Target, a bacterial polymerase beta nucleotidyltransferase domain-containing protein: MNTLSASKREKITTILTKVLNSEEGVTFAYLYGSFVTDNFFRDIDIFIYTSEDKDFFVYPVNVKEKLFDAVAKSGIDTFVVDSFDVRIINDDPYDIMIDILREGRLIVDKEPDIRKDYIERISDEYRVNYFILDEAYGEDR

Starting nanobody: EVQLVESGGGLVQAGESLRLSCAASGSLSSNPVMGWYRQPPGKQREGVAAISSRGLIVYAESVKGRFAISKANAKNTVYLQMNSLRPEDTAVYYCKVIQAGDDYWGQGTQVTVSS

Here is the predicted structure of the unmutated complex.
Amino acid sequence: MNTLSASKREKITTILTKVLNSEEGVTFAYLYGSFVTDNFFRDIDIFIYTSEDKDFFVYPVNVKEKLFDAVAKSGIDTFVVDSFDVRIINDDPYDIMIDILREGRLIVDKEPDIRKDYIERISDEYRVNYFILDEAYGEDR
Amino acid sequence: EVQLVESGGGLVQAGESLRLSCAASGSLSSNPVMGWYRQPPGKQREGVAAISSRGLIVYAESVKGRFAISKANAKNTVYLQMNSLRPEDTAVYYCKVIQAGDDYWGQGTQVTVSS
């Protein structure tokens, strides 16, 4: 478990943002989870929409190595490579993503139209999957 | 210009073990990522395990605790130890090397796990 000041968390976030912006494969990215929301955290959770030409299985490994190296180079020695939890969200379902899109911290947004289309897809899937109860409820109105 | 030769596949009973090998030759960079992918019957190819040049390992959730990836740097060889095999592990297993923006695939080796 880690406890870091708000100012040190902002320094880390700036470093992560810089690295992720320089990554050609990163189209947009969010931070979410205990690093963002809690006084204590174990991992830094990073959610990346990547270009389709990346291998979704191994690209997170490449990214987490670069994030670790950049944070360590800045003199912050709190972390190991596995402290950075990198997840590709291109194909993630709406139930995982709705909270991240609502409450997560957007740190990279290279293609706003792509992100807008992604948000619309997730929102539409959310509405469709709740329509059975909503249809019954709405008809009683 | 990278050649990959897989070996070690076969037919086994559920609960048994197999060890896959992949020997890489040719123009390897100093920082390859090497790994194993599989294609189950009628499904898309999926990642199984990979190891970076630094030794960082990733596993698919379905194989964690049962499979172990390792490498022998002097031989440019990556291994996949597959323990506690299940029928759902039946697939063609492919070795992959990723370096300098290029992907290289092996020919595949069949693993069949019978109940």

The site was a mostly helical patch of the target, where the nonpolar Phe57, Val58, Pro60, Val61 and Val81 lay alongside Asp55, Asn62, Lys64 and Glu65. The starting binder met it mainly through CDR2, while its Val33 and Ile98 rested on target Val58 and its Tyr37 and Lys96 engaged target Asp55. Residues are numbered sequentially along each chain, not by an antibody scheme. All structures and outcomes here were computed, and binding was never measured.

The first design carried Asn31Asp in CDR1, where the asparagine had no lasting contact with the target. Predicted affinity rose, and this became the current lead. The aspartate made no stable contact either, so the contacts did not explain the gain.

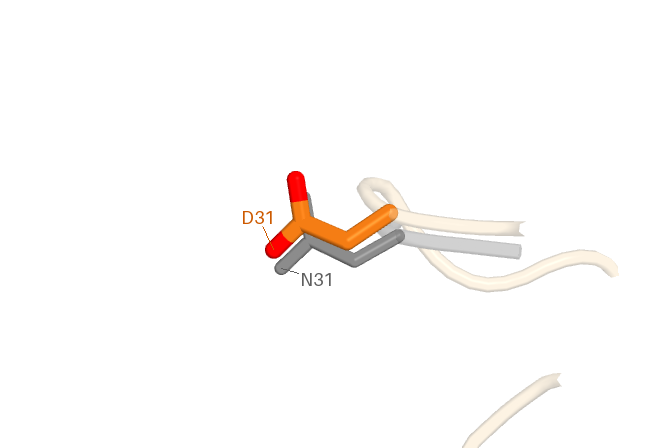
Asn31Asp, with the old side chain gray and the new one orange; target residues, blue in close-ups, are too distant to appear here. Dashes in these pictures mark polar contacts in a single prediction; a bond that most other predictions lack is treated as absent in the text.

Ser52Asn and Val58Asp came together in CDR2, replacing a serine that hydrogen-bonded to target Glu65 and a valine that lay against target Phe57 and Val61. The calculation strongly disfavored the pair. The binder could not be placed reliably, leaving no contacts to interpret and no way to blame either mutation.

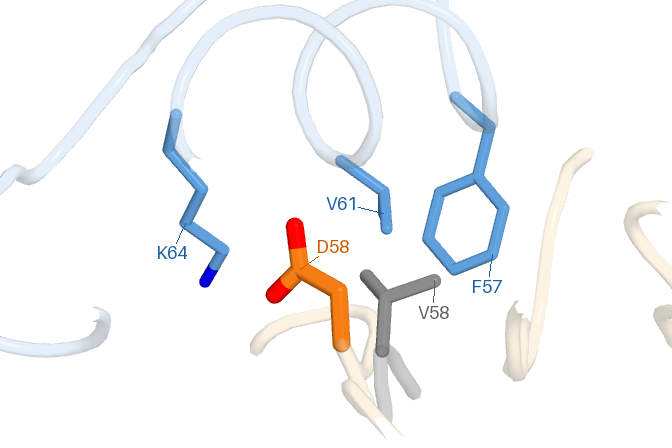
Val58Asp beside target Phe57, Val61 and Lys64.

Tyr59Phe removed the hydroxyl from a CDR2 residue that only grazed target Phe57. Predicted affinity was essentially unchanged, and the mutation was not kept. Phenylalanine made the same marginal contact, suggesting that the hydroxyl contributed little.

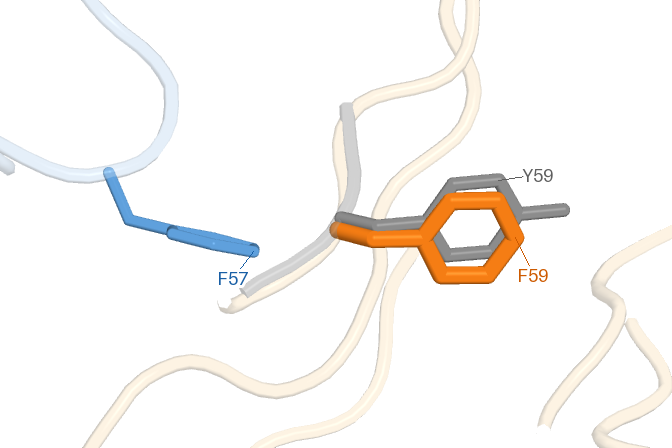
Tyr59Phe near target Phe57.

Tyr59Ile replaced that same ring, at the edge of target Phe57, with a branched aliphatic chain. The calculation was indifferent, and Tyr59 stayed. Isoleucine also just brushed Phe57, so this position appeared too peripheral for its ring to matter.

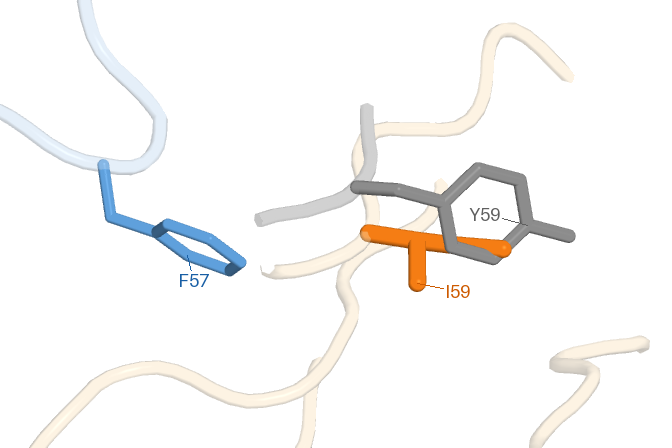
Tyr59Ile near target Phe57.

The next design combined Ser52Asn, Leu56Val and Ile57Thr in CDR2. Ser52 had hydrogen-bonded to target Glu65, Leu56 had covered target Val61, Lys64, Glu65 and Val81, and Ile57 had made no persistent contact. The set was predicted to improve binding and became the current lead. Asn52 kept the bond to Glu65, added one to target Asn62 and leaned on Val61. Val56 touched the same residues as the leucine, and the Thr57 backbone hydrogen-bonded to Lys64, although binder Ala50 eased away from target Phe57. An amide reaches farther than a hydroxyl and can bridge neighboring polar groups, which plausibly helped, but no mutation was isolated.

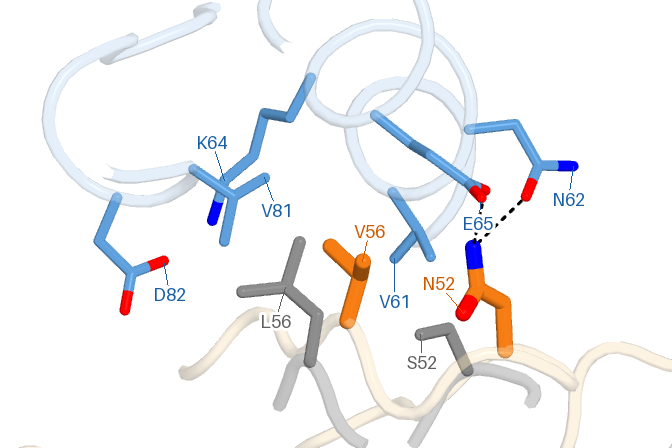
Leu56Val and Ser52Asn among target Val61, Asn62, Lys64, Glu65, Val81 and Asp82.

Ala50Ser and Val58Trp followed, also in CDR2. Ala50 had been skimming target Phe57, Val58 and Val61, while binder Val58 sat against target Phe57, Pro60 and Val61. Predicted affinity fell sharply, and both were dropped. Ser50 touched Phe57 and hydrogen-bonded to its backbone, and Trp58 lay on target Phe56 and Pro60. Elsewhere, binder Glu61 gained a salt bridge to target Arg87, while binder Asn52 lost its bond to Asn62. These scattered changes suggested a shifted binder, perhaps making room for the bulky indole.

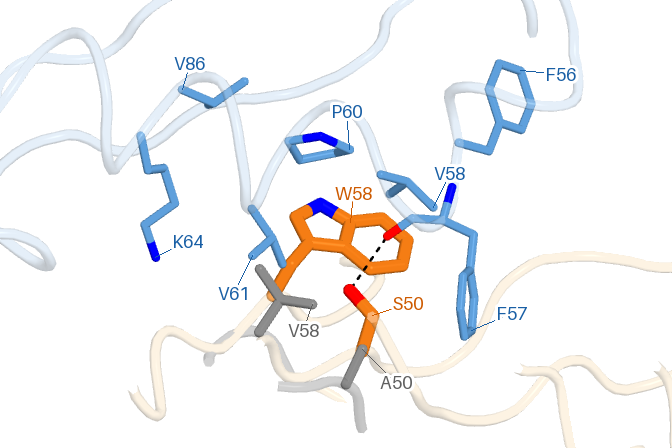
Val58Trp and Ala50Ser with target residues including Phe56, Phe57, Pro60 and Val61.

Arg54Lys and Val56Glu altered a CDR2 arginine that formed salt bridges with target Glu65 and Asp69, and the valine seated on target Val61, Lys64, Glu65 and Val81. Together they were expected to hurt binding badly and were discarded. No dependable binding geometry emerged. A carboxylate among valines and next to Glu65 could be costly, though the lysine may have contributed too.

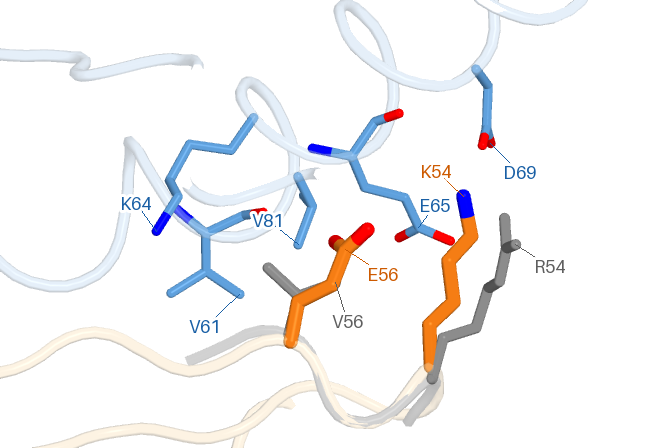
Val56Glu and Arg54Lys, overlaid on the earlier design's pose, with target Val61, Lys64, Glu65, Asp69 and Val81.

Asn52Ser was then paired with Val58Asn. Asn52 had linked target Val61, Asn62 and Glu65, and binder Val58 had contacted target Phe57, Pro60 and Val61. This design was heavily disfavored by the calculation, so the current lead stood. Ser52 bonded only to Glu65, Asn58 touched Phe57 and hydrogen-bonded to its backbone, and binder Arg54 lost its salt bridge to Glu65. The new backbone bond apparently could not make up for a thinner polar network along the helix.

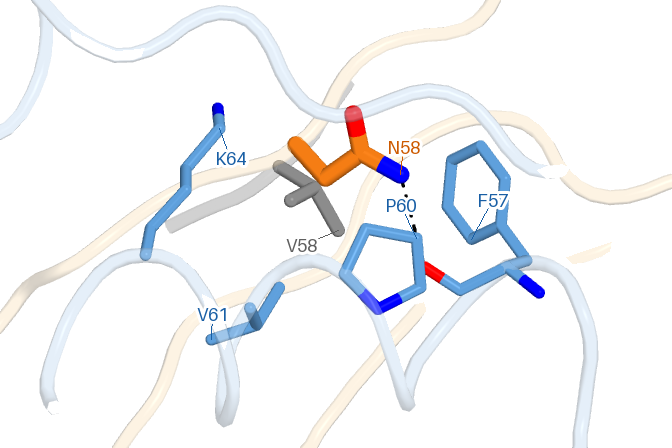
Val58Asn beside target Phe57, Pro60, Val61 and Lys64.

Val56Leu and Tyr59Phe changed the valine on target Val61, Lys64, Glu65 and Val81, and the tyrosine bordering target Phe57. They were predicted to impair binding and were not retained. Leu56 held only Glu65 and Val81, Phe59 remained peripheral, and binder Asn52 lost its bond to target Asn62. Since Tyr59Phe alone had been neutral earlier, leucine was the likelier cause, perhaps being too long to let this version of the loop settle.

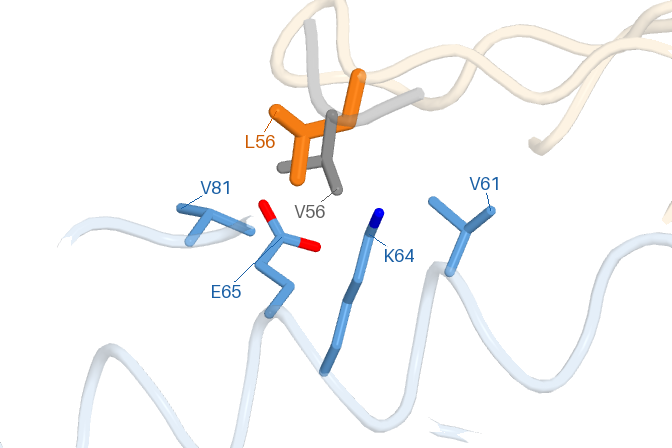
Val56Leu with target Val61, Lys64, Glu65 and Val81.

Another design spanned the loops, with Pro32Ala in CDR1, Val58Asp in CDR2, and Ile98Val and Asp103Gly in CDR3. Binder Val58 had rested on target Phe57, Pro60 and Val61, and Ile98 on target Val58; the others had no regular partner. The calculation favored it, making it the current lead. Asp58 traded nonpolar packing for a salt bridge with target Lys64, Val98 kept the isoleucine's contact, and Ala32 and Gly103 stayed off the target. The backbone of binder Asp31 now bonded to target Asn62 and Ala50 returned to Phe57, though Tyr37 packed less closely on target Asp55. Val58Asp had earlier been part of a strongly disfavored pair, so its value probably depended on the surrounding residues.

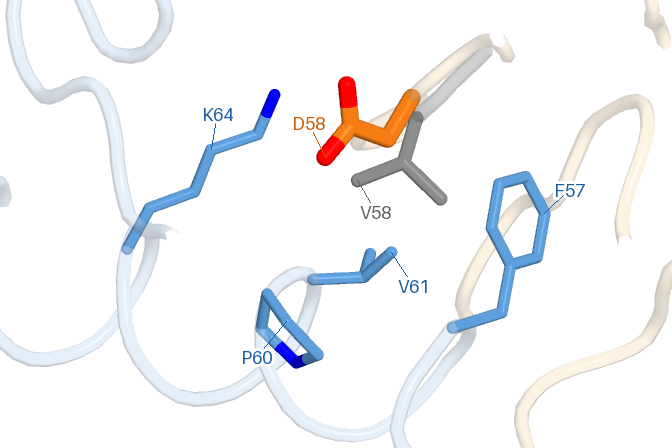
Val58Asp beside target Phe57, Pro60, Val61 and Lys64.

Met34Ile in CDR1 and Ser53Leu in CDR2 replaced residues with no sustained target contact. Predicted affinity rose, and both joined the current lead. Neither new side chain engaged the target, but binder Val33 gained contact with target Val61, while Arg54 gave up its salt bridge to target Asp69. An indirect effect on loop shape was possible, though the contacts did not establish it.

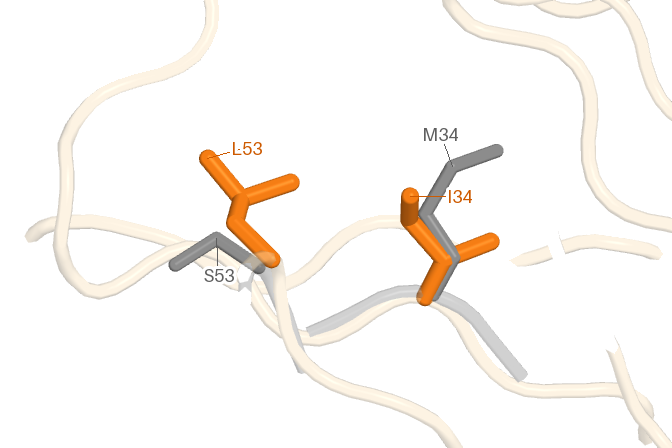
Met34Ile and Ser53Leu, with no target residue near enough to draw.

Asn52Ser and Asp58Ser were tried with Asp102Arg and Gly103Thr. Asn52 had engaged target Val61, Asn62 and Glu65, Asp58 had paired with target Lys64, and the CDR3 residues had no consistent contacts. Predicted affinity fell steeply, and none was kept. Ser52 reached only Glu65, Ser58 scarcely met target Phe57 and Val61, and Arg102 and Thr103 found no partner. Binder Arg54 switched its salt bridge from Glu65 to target Asp69. The serines were probably too short to preserve the links to Asn62 and Lys64.

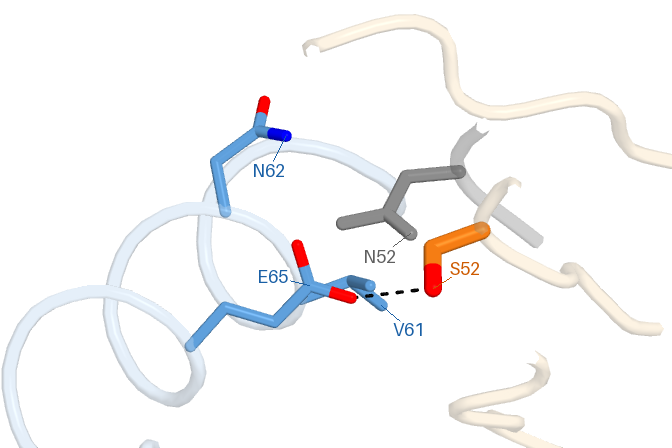
Asn52Ser with target Val61, Asn62 and Glu65.

Asp31Asn, Asn52Ser and Asp58Asn changed the residues that bonded, respectively, to target Asn62 through the backbone, to Asn62 and Glu65, and to Lys64. The combination was expected to hurt binding greatly and was set aside. Asn31 only brushed Asn62, Ser52 held Glu65 alone, and Arg54 again swapped Glu65 for Asp69 as its ionic partner. Asn58 turned to target Phe57 and its backbone. Because asparagine resembles aspartate in size, the link to Lys64 likely required the charge.

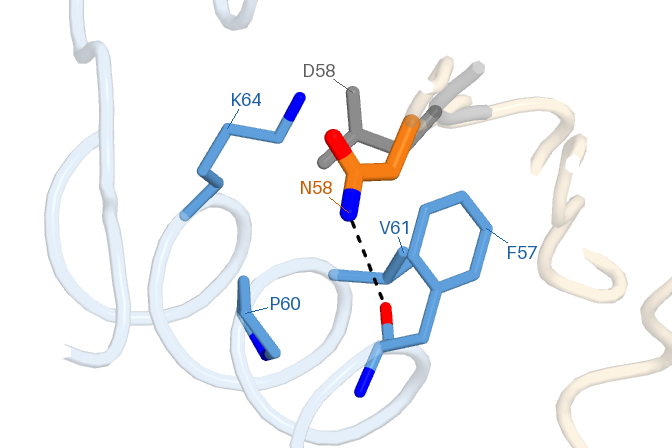
Asp58Asn beside target Phe57, Pro60, Val61 and Lys64.

Asn52Ser was also combined with Tyr59Ile, changing the amide on target Val61, Asn62 and Glu65 and the ring just touching target Phe57. The design was predicted to impair binding severely, and the current lead remained. Ser52 kept only Glu65, Ile59 stayed marginal, and binder Asp58 lost its salt bridge to target Lys64, although Arg54 regained target Asp69. Given the earlier neutrality of Tyr59Ile, this pointed to Asn52, which may also have helped position the rest of CDR2.

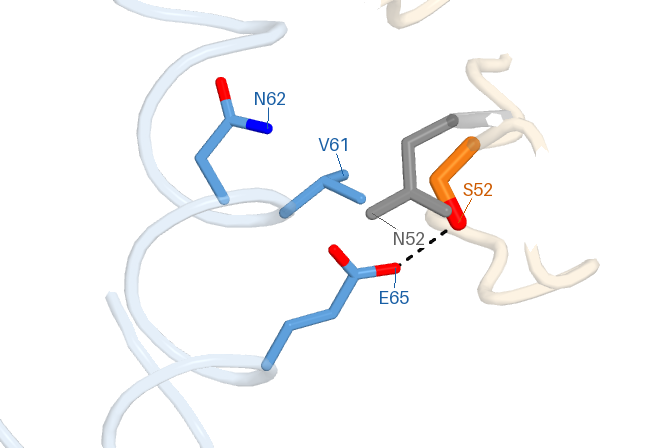
Asn52Ser facing target Val61, Asn62 and Glu65.

Ala50Met, Val56Met and Thr57Arg lengthened CDR2 side chains. Ala50 had contacted target Phe57, Val56 had covered target Val61, Lys64, Glu65 and Val81, and the Thr57 backbone had bonded to Lys64. The calculation strongly disfavored the set, and it was not adopted. The binder's placement was uncertain, so crowding of a close-fitting surface was only a possible explanation.

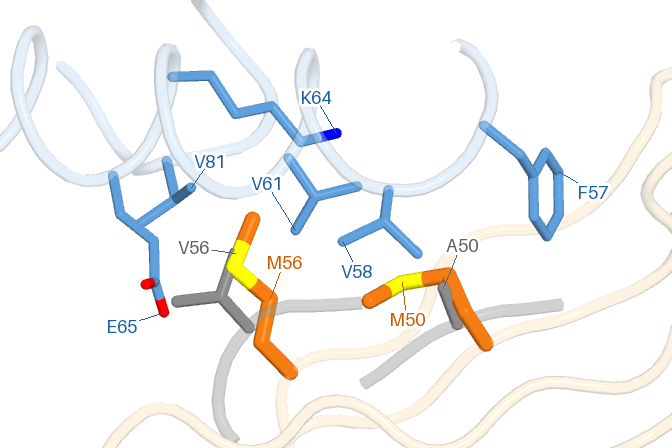
Val56Met and Ala50Met with target Phe57, Val58, Val61, Lys64, Glu65 and Val81.

The best design overall carried Asn31Asp, Pro32Ala, Met34Ile, Ser52Asn, Ser53Leu, Leu56Val, Ile57Thr, Val58Asp, Ile98Val and Asp103Gly. It was predicted to bind far better than the starting nanobody, with a confidently modelled interface.

Its sequence: EVQLVESGGGLVQAGESLRLSCAASGSLSSDAVIGWYRQPPGKQREGVAAINLRGVTDYAESVKGRFAISKANAKNTVYLQMNSLRPEDTAVYYCKVVQAGDGYWGQGTQVTVSS

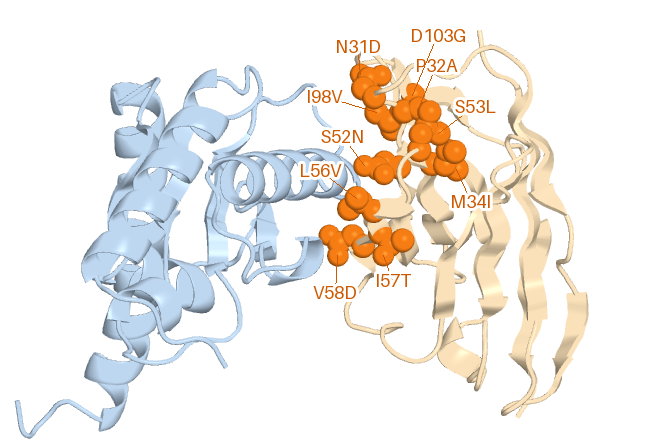
The final complex, with the target pale blue, the binder pale orange and side chains that differ from the start as orange spheres.

Against this target, the predictions favored a CDR2 that combined compact packing with polar links to the helix. The best-supported preference was Asn52, bridging target Asn62 and Glu65: every design that restored serine fared far worse, although each carried other mutations. Around it, the favored arrangement had Val56 on target Val61 and Val81, Arg54 paired with Glu65, and both the Thr57 backbone and the Asp58 carboxylate on target Lys64, with the aspartate favored only in its later setting. Small nonpolar side chains at binder positions 33, 50 and 98 covered target Phe57, Val58 and Val61, while binder Tyr37 and Lys96 held target Asp55. Position 59 tolerated other hydrophobic residues, and mutations without direct contacts, at 31 and at 34 with 53, brought predicted gains. The calculations argued against combinations that put larger side chains at binder positions 50, 56 or 58, placed an acid at 56, or removed the charge from 58 once it had paired with Lys64.